# Side-chain edits in a minibinder against HPr

The target was the phosphocarrier protein HPr.

Target sequence: MIKREYTLTNPQGLHARPASLLVQAAGQSRSEVTLIKNNKEYNAKSILGVLSLGAQKGDSLVIKIEGPDEAETDEKLQALFAGNFGE

Starting minibinder sequence: SARAQRRVFLLQAEEAEDFLRKIEAASADDGSLSPKISRIKGAVKDFLDDNRETIEEAKREEQ

Folding the sequences together gives this model.
């Protein structure tokens, strides 16, 4: 299991475009991928789950990854956050 | 892979479209939505609008 904390820096938060990119990376994973904000858990493989999170610029998010490809999934998600989802 | 990315994207689009169909049916019956559900509906519509061309292309390539 991998747990990693991120601070969201996108000006408009996890709106439709970054949300889609996040779900794309999580959806290709064979691991469970969970978004955690304010002690609430959301399924990162669900576009409804990610959009329901309501994450805004400056929010802290924890991503929990547990499964056979958790290391590869963690690398992909780190790259997405580091690049601000291309924004 | 490009094929795997298309499949994940189409699943996201199906989830979004199904959600909107259910919400439209529910609001037609009673005419109102909670503020939280209304915000999620807006975000889901934005997702579909922002990605309309990509969704259509993905559907053609999965034929």
């Amino acid at each position: 299991m991998i747990k990693r904390e991120y601070t969201l820096t996108n000006p408009q938060g996890l709106h439709a475009r970054p949300a889609s990119l996040l779900v794309q990376a999580a959806g290709q994973s064979r691991s469970e991928v969970t978004l955690i904000k304010n002690n609430k858990e959301y399924n990162a493989k669900s576009i409804l789950g990610v959009l329901s999170l309501g994450a805004q610029k400056g929010d802290s998010l924890v991503i929990k990854i547990e499964g056979p490809d958790e290391a590869e999934t963690d690398e992909k998600l780190q790259a997405l956050f580091a690049g601000n989802f291309g924004e | 892979s490009a094929r795997a990315q298309r499949r994940v994207f189409l699943l996201q689009a199906e989830e979004a479209e199904d959600f909107l169909r259910k919400i439209e049916a529910a609001s037609a019956d009673d005419g109102s939505l909670s503020p939280k559900i209304s915000r999620i509906k807006g975000a889901v519509k934005d997702f579909l609008d922002d990605n309309r061309e990509t969704i259509e292309e993905a559907k053609r390539e999965e034929q």

Every structure and outcome described here was computed, so the verdicts reflect predicted interfaces and not measured affinities.

## Round 1: A43N

Binding after A43N was predicted to be stronger. On the binder's second helix, Ala43 had rested against target Leu51, whereas the larger, polar Asn43 met target His15. The pose shifted: binder Gln12 gained hydrogen bonds to the backbone of target Lys45 and Ile47, while binder Gln5 and Val8 lost contacts around target Gln24. The benefit may therefore have come partly from repositioning. This variant became the template, the best design so far and the basis for further edits.

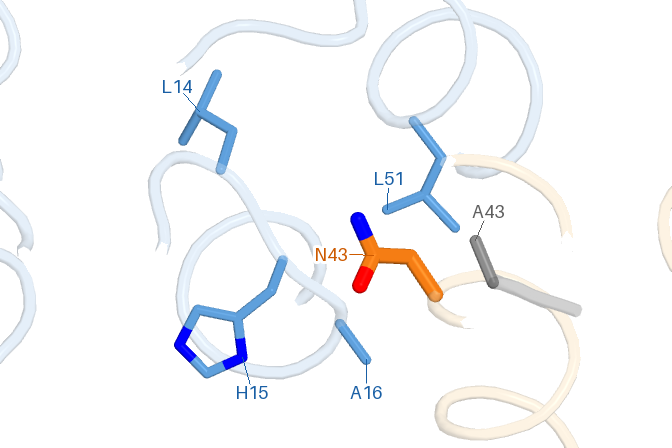
A43N is shown with the old side chain in gray, the new one in orange, and target Leu14, His15, Ala16 and Leu51 in blue. Here and below, any dashes link polar atoms that lie close in one sampled model; the text follows the consensus of the predictions, so the two can differ.

## Round 2: F9I

With F9I made, binding was expected to be comparable. Phe9, on the binder's first helix, had no steady partner, while Ile9 lay against target Gln24. Binder Asn43 also reached target Leu51, but binder Arg39 lost its contacts with target Gly54 and Gln56. Gains and losses may have cancelled, and the edit was not kept.

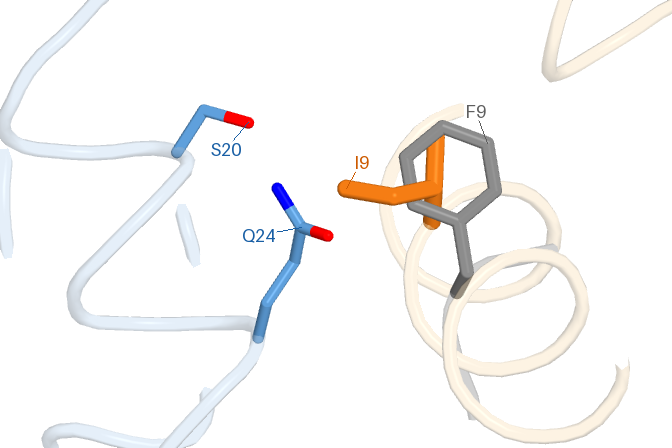
F9I is shown near target Ser20 and Gln24, with the old binder laid onto the new pose.

## Round 3: I40V+F47K

Compared with the template, the binder carrying I40V+F47K showed a large loss of predicted affinity. On the second helix, Ile40 had touched target Ser52 and Gly54, and Phe47 had touched target Ile47. The variant could not be placed reliably on HPr. Both edits reduced hydrophobic bulk and one added a charge, so either could have been responsible. Neither was retained.

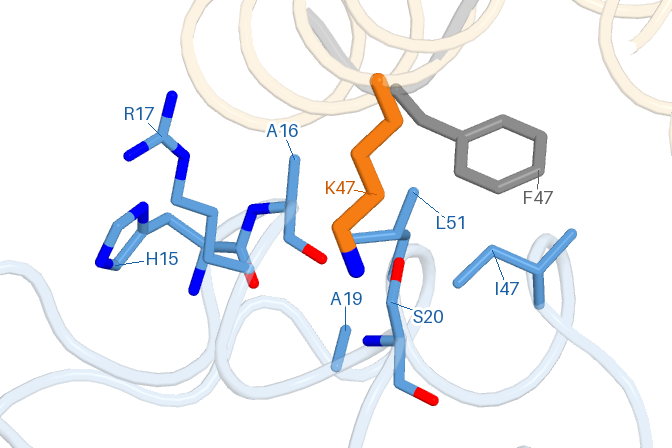
F47K is shown near target Ala16, Ser20, Ile47 and Leu51, with the variant laid onto the earlier design's pose.

## Round 4: E15Q

Modelled binding after E15Q was about the same. Glu15, on the first helix, had leaned on target Leu48, while the similarly sized Gln15 only grazed target Ser46 and Leu48. This suggested that the negative charge contributed little here. The template kept its glutamate.

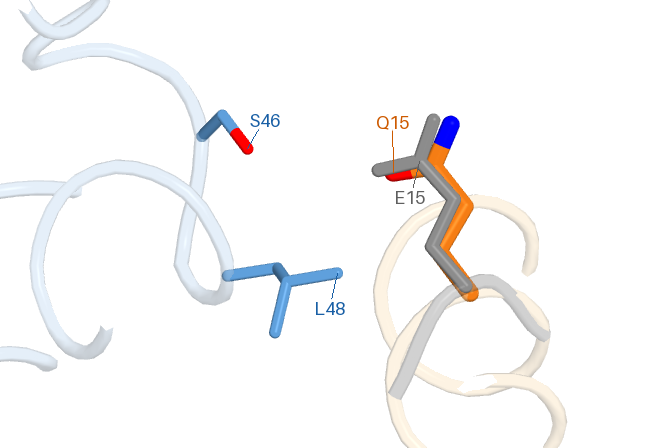
E15Q is shown beside target Ser46 and Leu48.

## Round 5: E57M

With E57M in place, binding was predicted to be comparable. Neither glutamate nor methionine at this second-helix position made steady contact with HPr, which probably explains why trading a charged side chain for a hydrophobic one mattered so little. The template was unchanged.

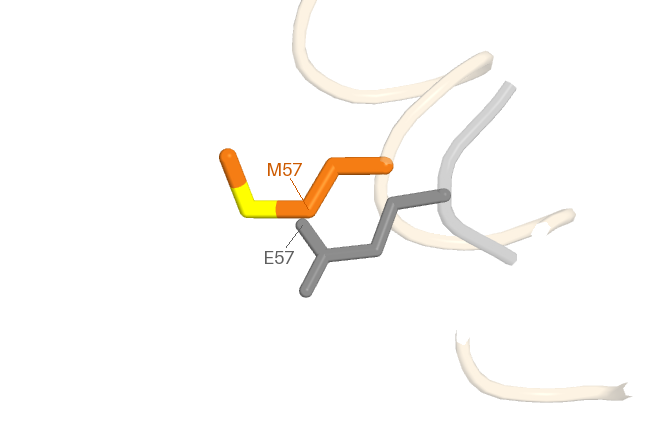
E57M is shown with no target residue close enough to be drawn.

## Round 6: R39H

Relative to the template, the R39H binder lost predicted affinity. Arg39, on the second helix, had hydrogen-bonded to the backbone of target Gly54 and lain against target Gln56. His39 held no steady contact, and neighboring binder Ile40 lost touch with Gly54. Histidine was plausibly too short to span the gap, and the edit was dropped.

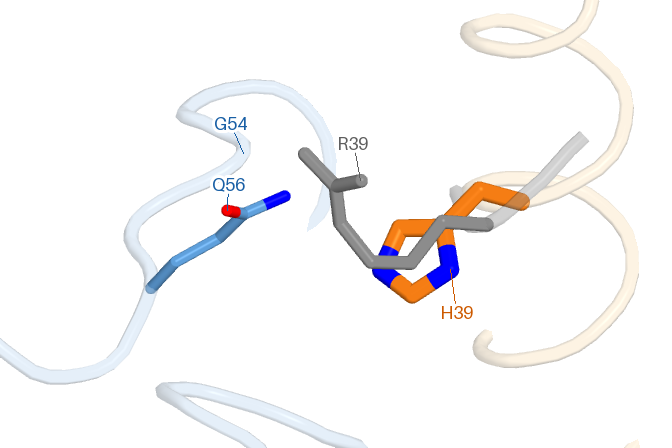
R39H is shown with target Gly54 and Gln56.

## Round 7: F47I

Binding after F47I was predicted to be far weaker. Binder Phe47 had sat against target Ile47, and without the ring no dependable pose emerged. Since isoleucine is also hydrophobic, the site seemed to need the size or flat shape of phenylalanine as well. Phe47 stayed.

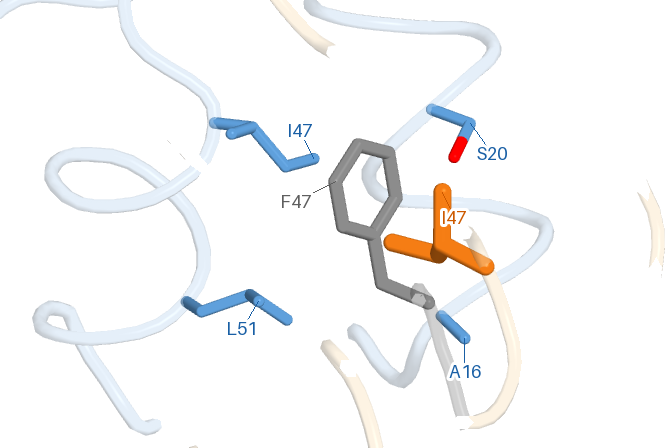
F47I is shown with target Ala16, Ser20, Ile47 and Leu51.

## Round 8: R39K

With R39K made, binding was expected to be poorer. Lysine preserved the positive charge but only brushed target Gln12 and Gln56. The hydrogen bond to target Gly54 disappeared, as did binder Ile40's contact with that residue. Charge alone apparently could not replace arginine's longer reach and broad hydrogen-bonding tip, and the template stood.

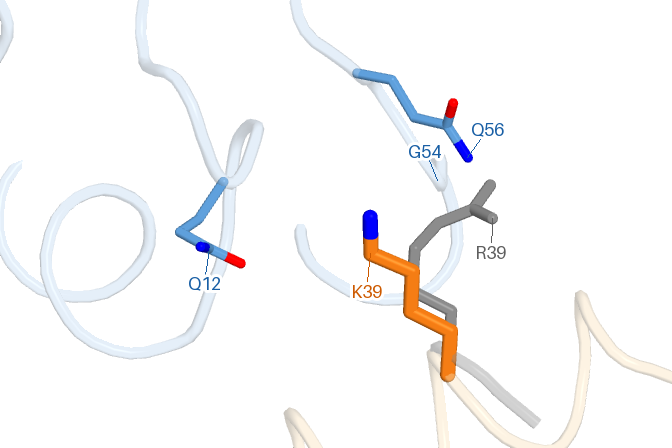
R39K is shown with target Gln12, Gly54 and Gln56.

## Round 9: R39A

Against the template, the binder carrying R39A showed a loss of computed affinity. Ala39 kept neither of arginine's contacts, and binder Ile40 again parted from target Gly54. Histidine, lysine and alanine had all given up the backbone hydrogen bond, suggesting that it helped secure this template to the target loop. Arg39 was retained.

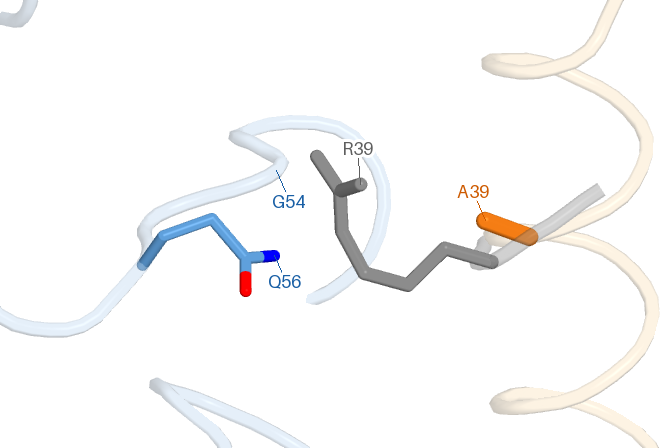
R39A is shown with target Gly54 and Gln56.

## Round 10: N43S

Predicted binding after N43S was weaker. Binder Asn43 had nestled against target His15, whereas Ser43 only skimmed target His15, Ala16 and Leu51. Binder Ile40 also lost target Gly54. With alanine and serine both ranking below asparagine, the position appeared to need reach that a small side chain lacked, polar or not. Asn43 remained.

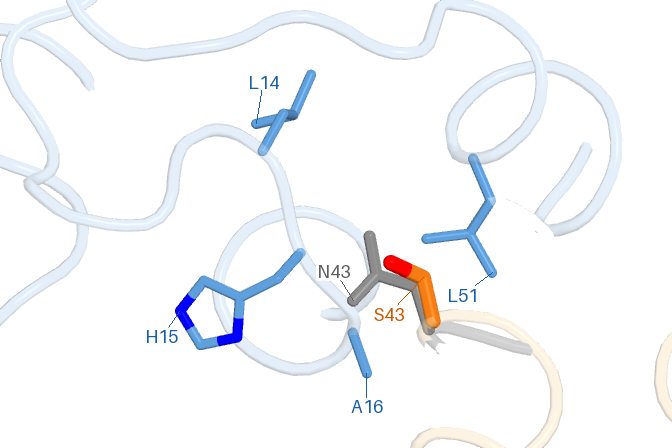
N43S is shown with target Leu14, His15, Ala16 and Leu51.

## Round 11: V8F

With V8F made, binding was expected to be better. Val8, on the first helix, had no steady contact in the template, but Phe8 reached target Val23, Gly27 and Lys45. The ring probably covered surface that valine was too short to touch, helped by glycine's lack of a side chain.

Elsewhere, binder Gln12, Asn43 and Phe47 gained contacts with target Val23, Leu51 and Ser20, respectively. Binder Arg39 and Ile40 both let go of target Gly54, so that attachment seemed dispensable when other packing compensated. V8F joined A43N in the template.

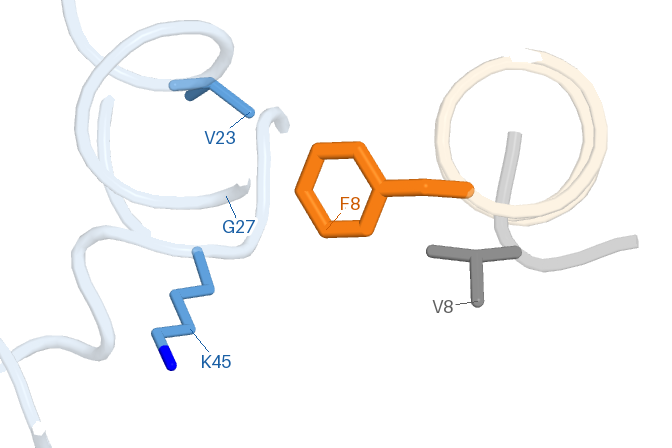
V8F is shown with target Val23, Gly27 and Lys45.

## Round 12: V44L

Compared with the new template, the V44L binder showed essentially no change in predicted affinity. On the second helix, Val44 had touched target Leu51, and the longer Leu44 added target Ile47. Binder Glu15 and Lys36 also gained hydrogen bonds to the target backbone. These extra contacts did not explain the flat result, and the template kept Val44.

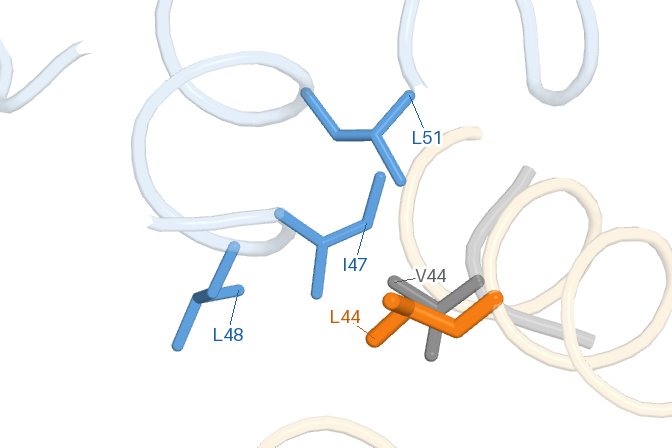
V44L is shown with target Ile47, Leu48 and Leu51.

## Round 13: F47I+D50Y

Binding after F47I+D50Y was modelled as far weaker. The binder's new isoleucine still met target Ile47 but exchanged target Ser20 for Ala16. One helical turn along, Asp50 had only grazed target Ala16, and Tyr50 did no more with target Arg17. Despite new hydrogen bonds to the target backbone, binder Gln12, Ile40 and Val44 all lost packing. Round 7 made removal of Phe47 the likelier cause, although D50Y was not tested alone. Both edits were discarded.

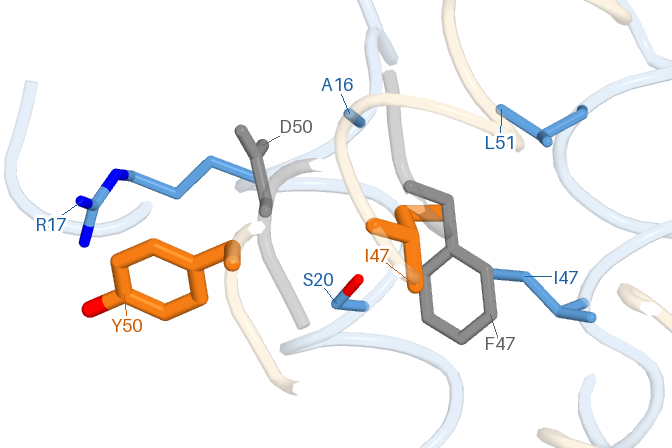
F47I+D50Y is shown with target Ala16, Arg17, Ser20, Ile47 and Leu51.

## Round 14: A16L+A28S

With A16L+A28S made on the first helix, binding was expected to be much poorer. Binder Ala16 had scarcely reached target Ile47, while Leu16 pressed against target Ile47 and Leu48. Binder position 28 had no steady contact before or after. Binder Glu15 lost its hydrogen bond to target Ser46, and binder Gln12 and Val44 lost packing. Leucine may have crowded a close-fitting spot, but the pairing left the cause uncertain. The template was unchanged.

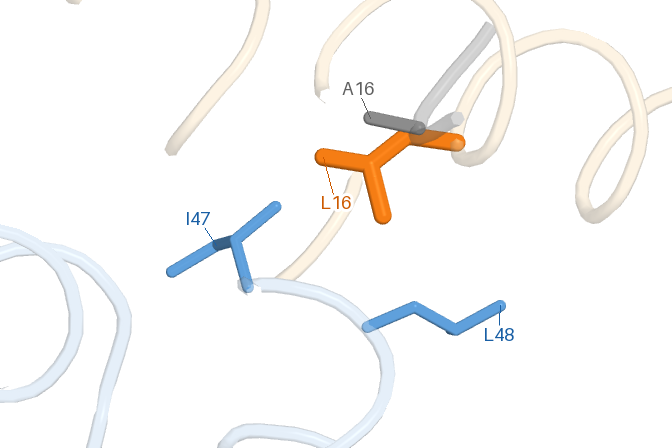
A16L is shown with target Ile47 and Leu48.

## Round 15: F9I+V44L

In comparison to the template, the binder carrying F9I+V44L gained predicted affinity. Ile9 met target Gln24, where Phe9 had lacked a steady partner, and Leu44 spanned target Ile47 and Leu51, where valine had reached only the latter. Binder Lys36 and Asn43 gained hydrogen bonds to the backbone of target Ser52 and Ala16, respectively.

Each edit had been roughly neutral alone, although F9I was tried on an earlier template. Small contributions from the two helices may have added up. Both were carried forward.

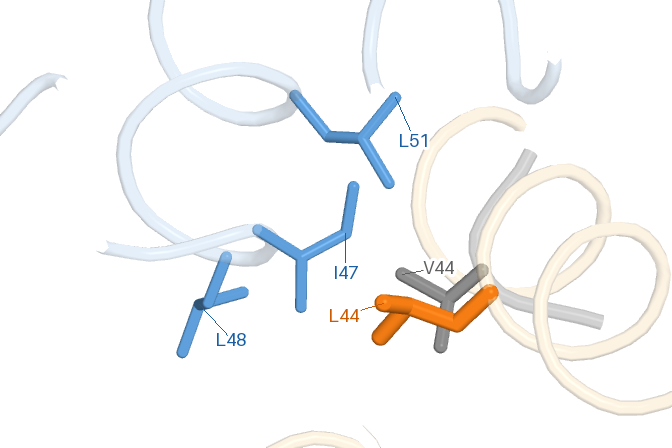
V44L is shown beside target Ile47, Leu48 and Leu51.

## Round 16: E15S

Computed binding after E15S was about the same. Binder Glu15 had hydrogen-bonded to target Ser46 and rested on target Leu48, while Ser15 kept only a glancing contact with Leu48. As with glutamine earlier, the result suggested that a residue could sit in the interface without contributing much. The edit was not adopted.

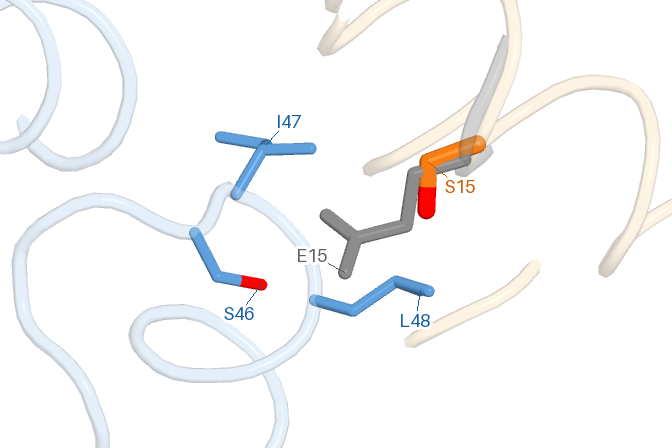
E15S is shown with target Ser46, Ile47 and Leu48.

## Round 17: F47I

With F47I made on this template, binding was predicted to be poorer. The isoleucine again kept target Ile47 and traded target Ser20 for Ala16, and new contacts from binder Gln12, Glu15 and Ile40 did not compensate. The penalty was milder than in round 7, perhaps because the intervening edits supported the pose. Phe47 was kept.

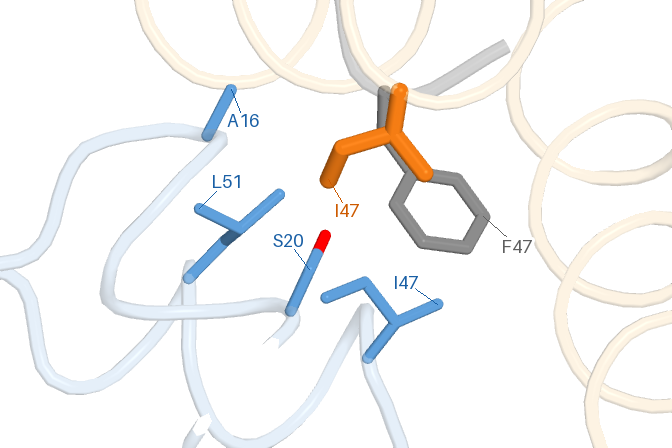
F47I is shown beside target Ala16, Ser20, Ile47 and Leu51.

## The design carrying V8F+F9I+A43N+V44L

The template from round 15 ranked best overall, with predicted binding far better than that of the starting design.

Final sequence: SARAQRRFILLQAEEAEDFLRKIEAASADDGSLSPKISRIKGNLKDFLDDNRETIEEAKREEQ

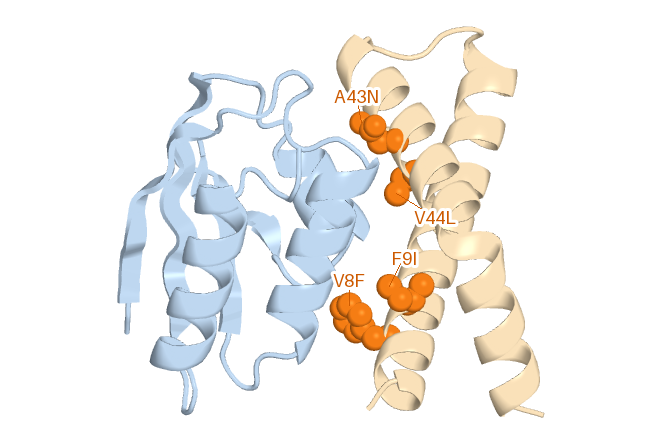
The whole final complex is shown with HPr in pale blue, the binder in pale orange, and the side chains changed by V8F+F9I+A43N+V44L as orange spheres.

## What HPr wants from a binder

The predictions favored an aromatic ring on each binder helix: Phe8 over target Val23 and Gly27, and Phe47 against target Ser20 and Ile47. They also favored the aliphatic pair of Ile9, on target Gln24, and Leu44, across target Ile47 and Leu51. Binder Phe19 and Ile40 covered target Leu48 and Ser52, though neither was edited alone.

Among polar residues, asparagine was preferred to smaller side chains at binder position 43, where it touched target His15 and Leu51 and bonded to the backbone of target Ala16. Binder Gln5, Gln12 and Lys36 supplied further hydrogen bonds of untested value. Arginine was the best residue tried at binder position 39, although it was not among the final contacts, while binder positions 15 and 57 tolerated the changes made.

The predictions argued most consistently against replacing binder Phe47, even with the hydrophobic isoleucine. They also discouraged shrinking binder Asn43 and, less certainly, adding bulk at binder Ala16, where a small side chain may leave room for target Ile47 and Leu48.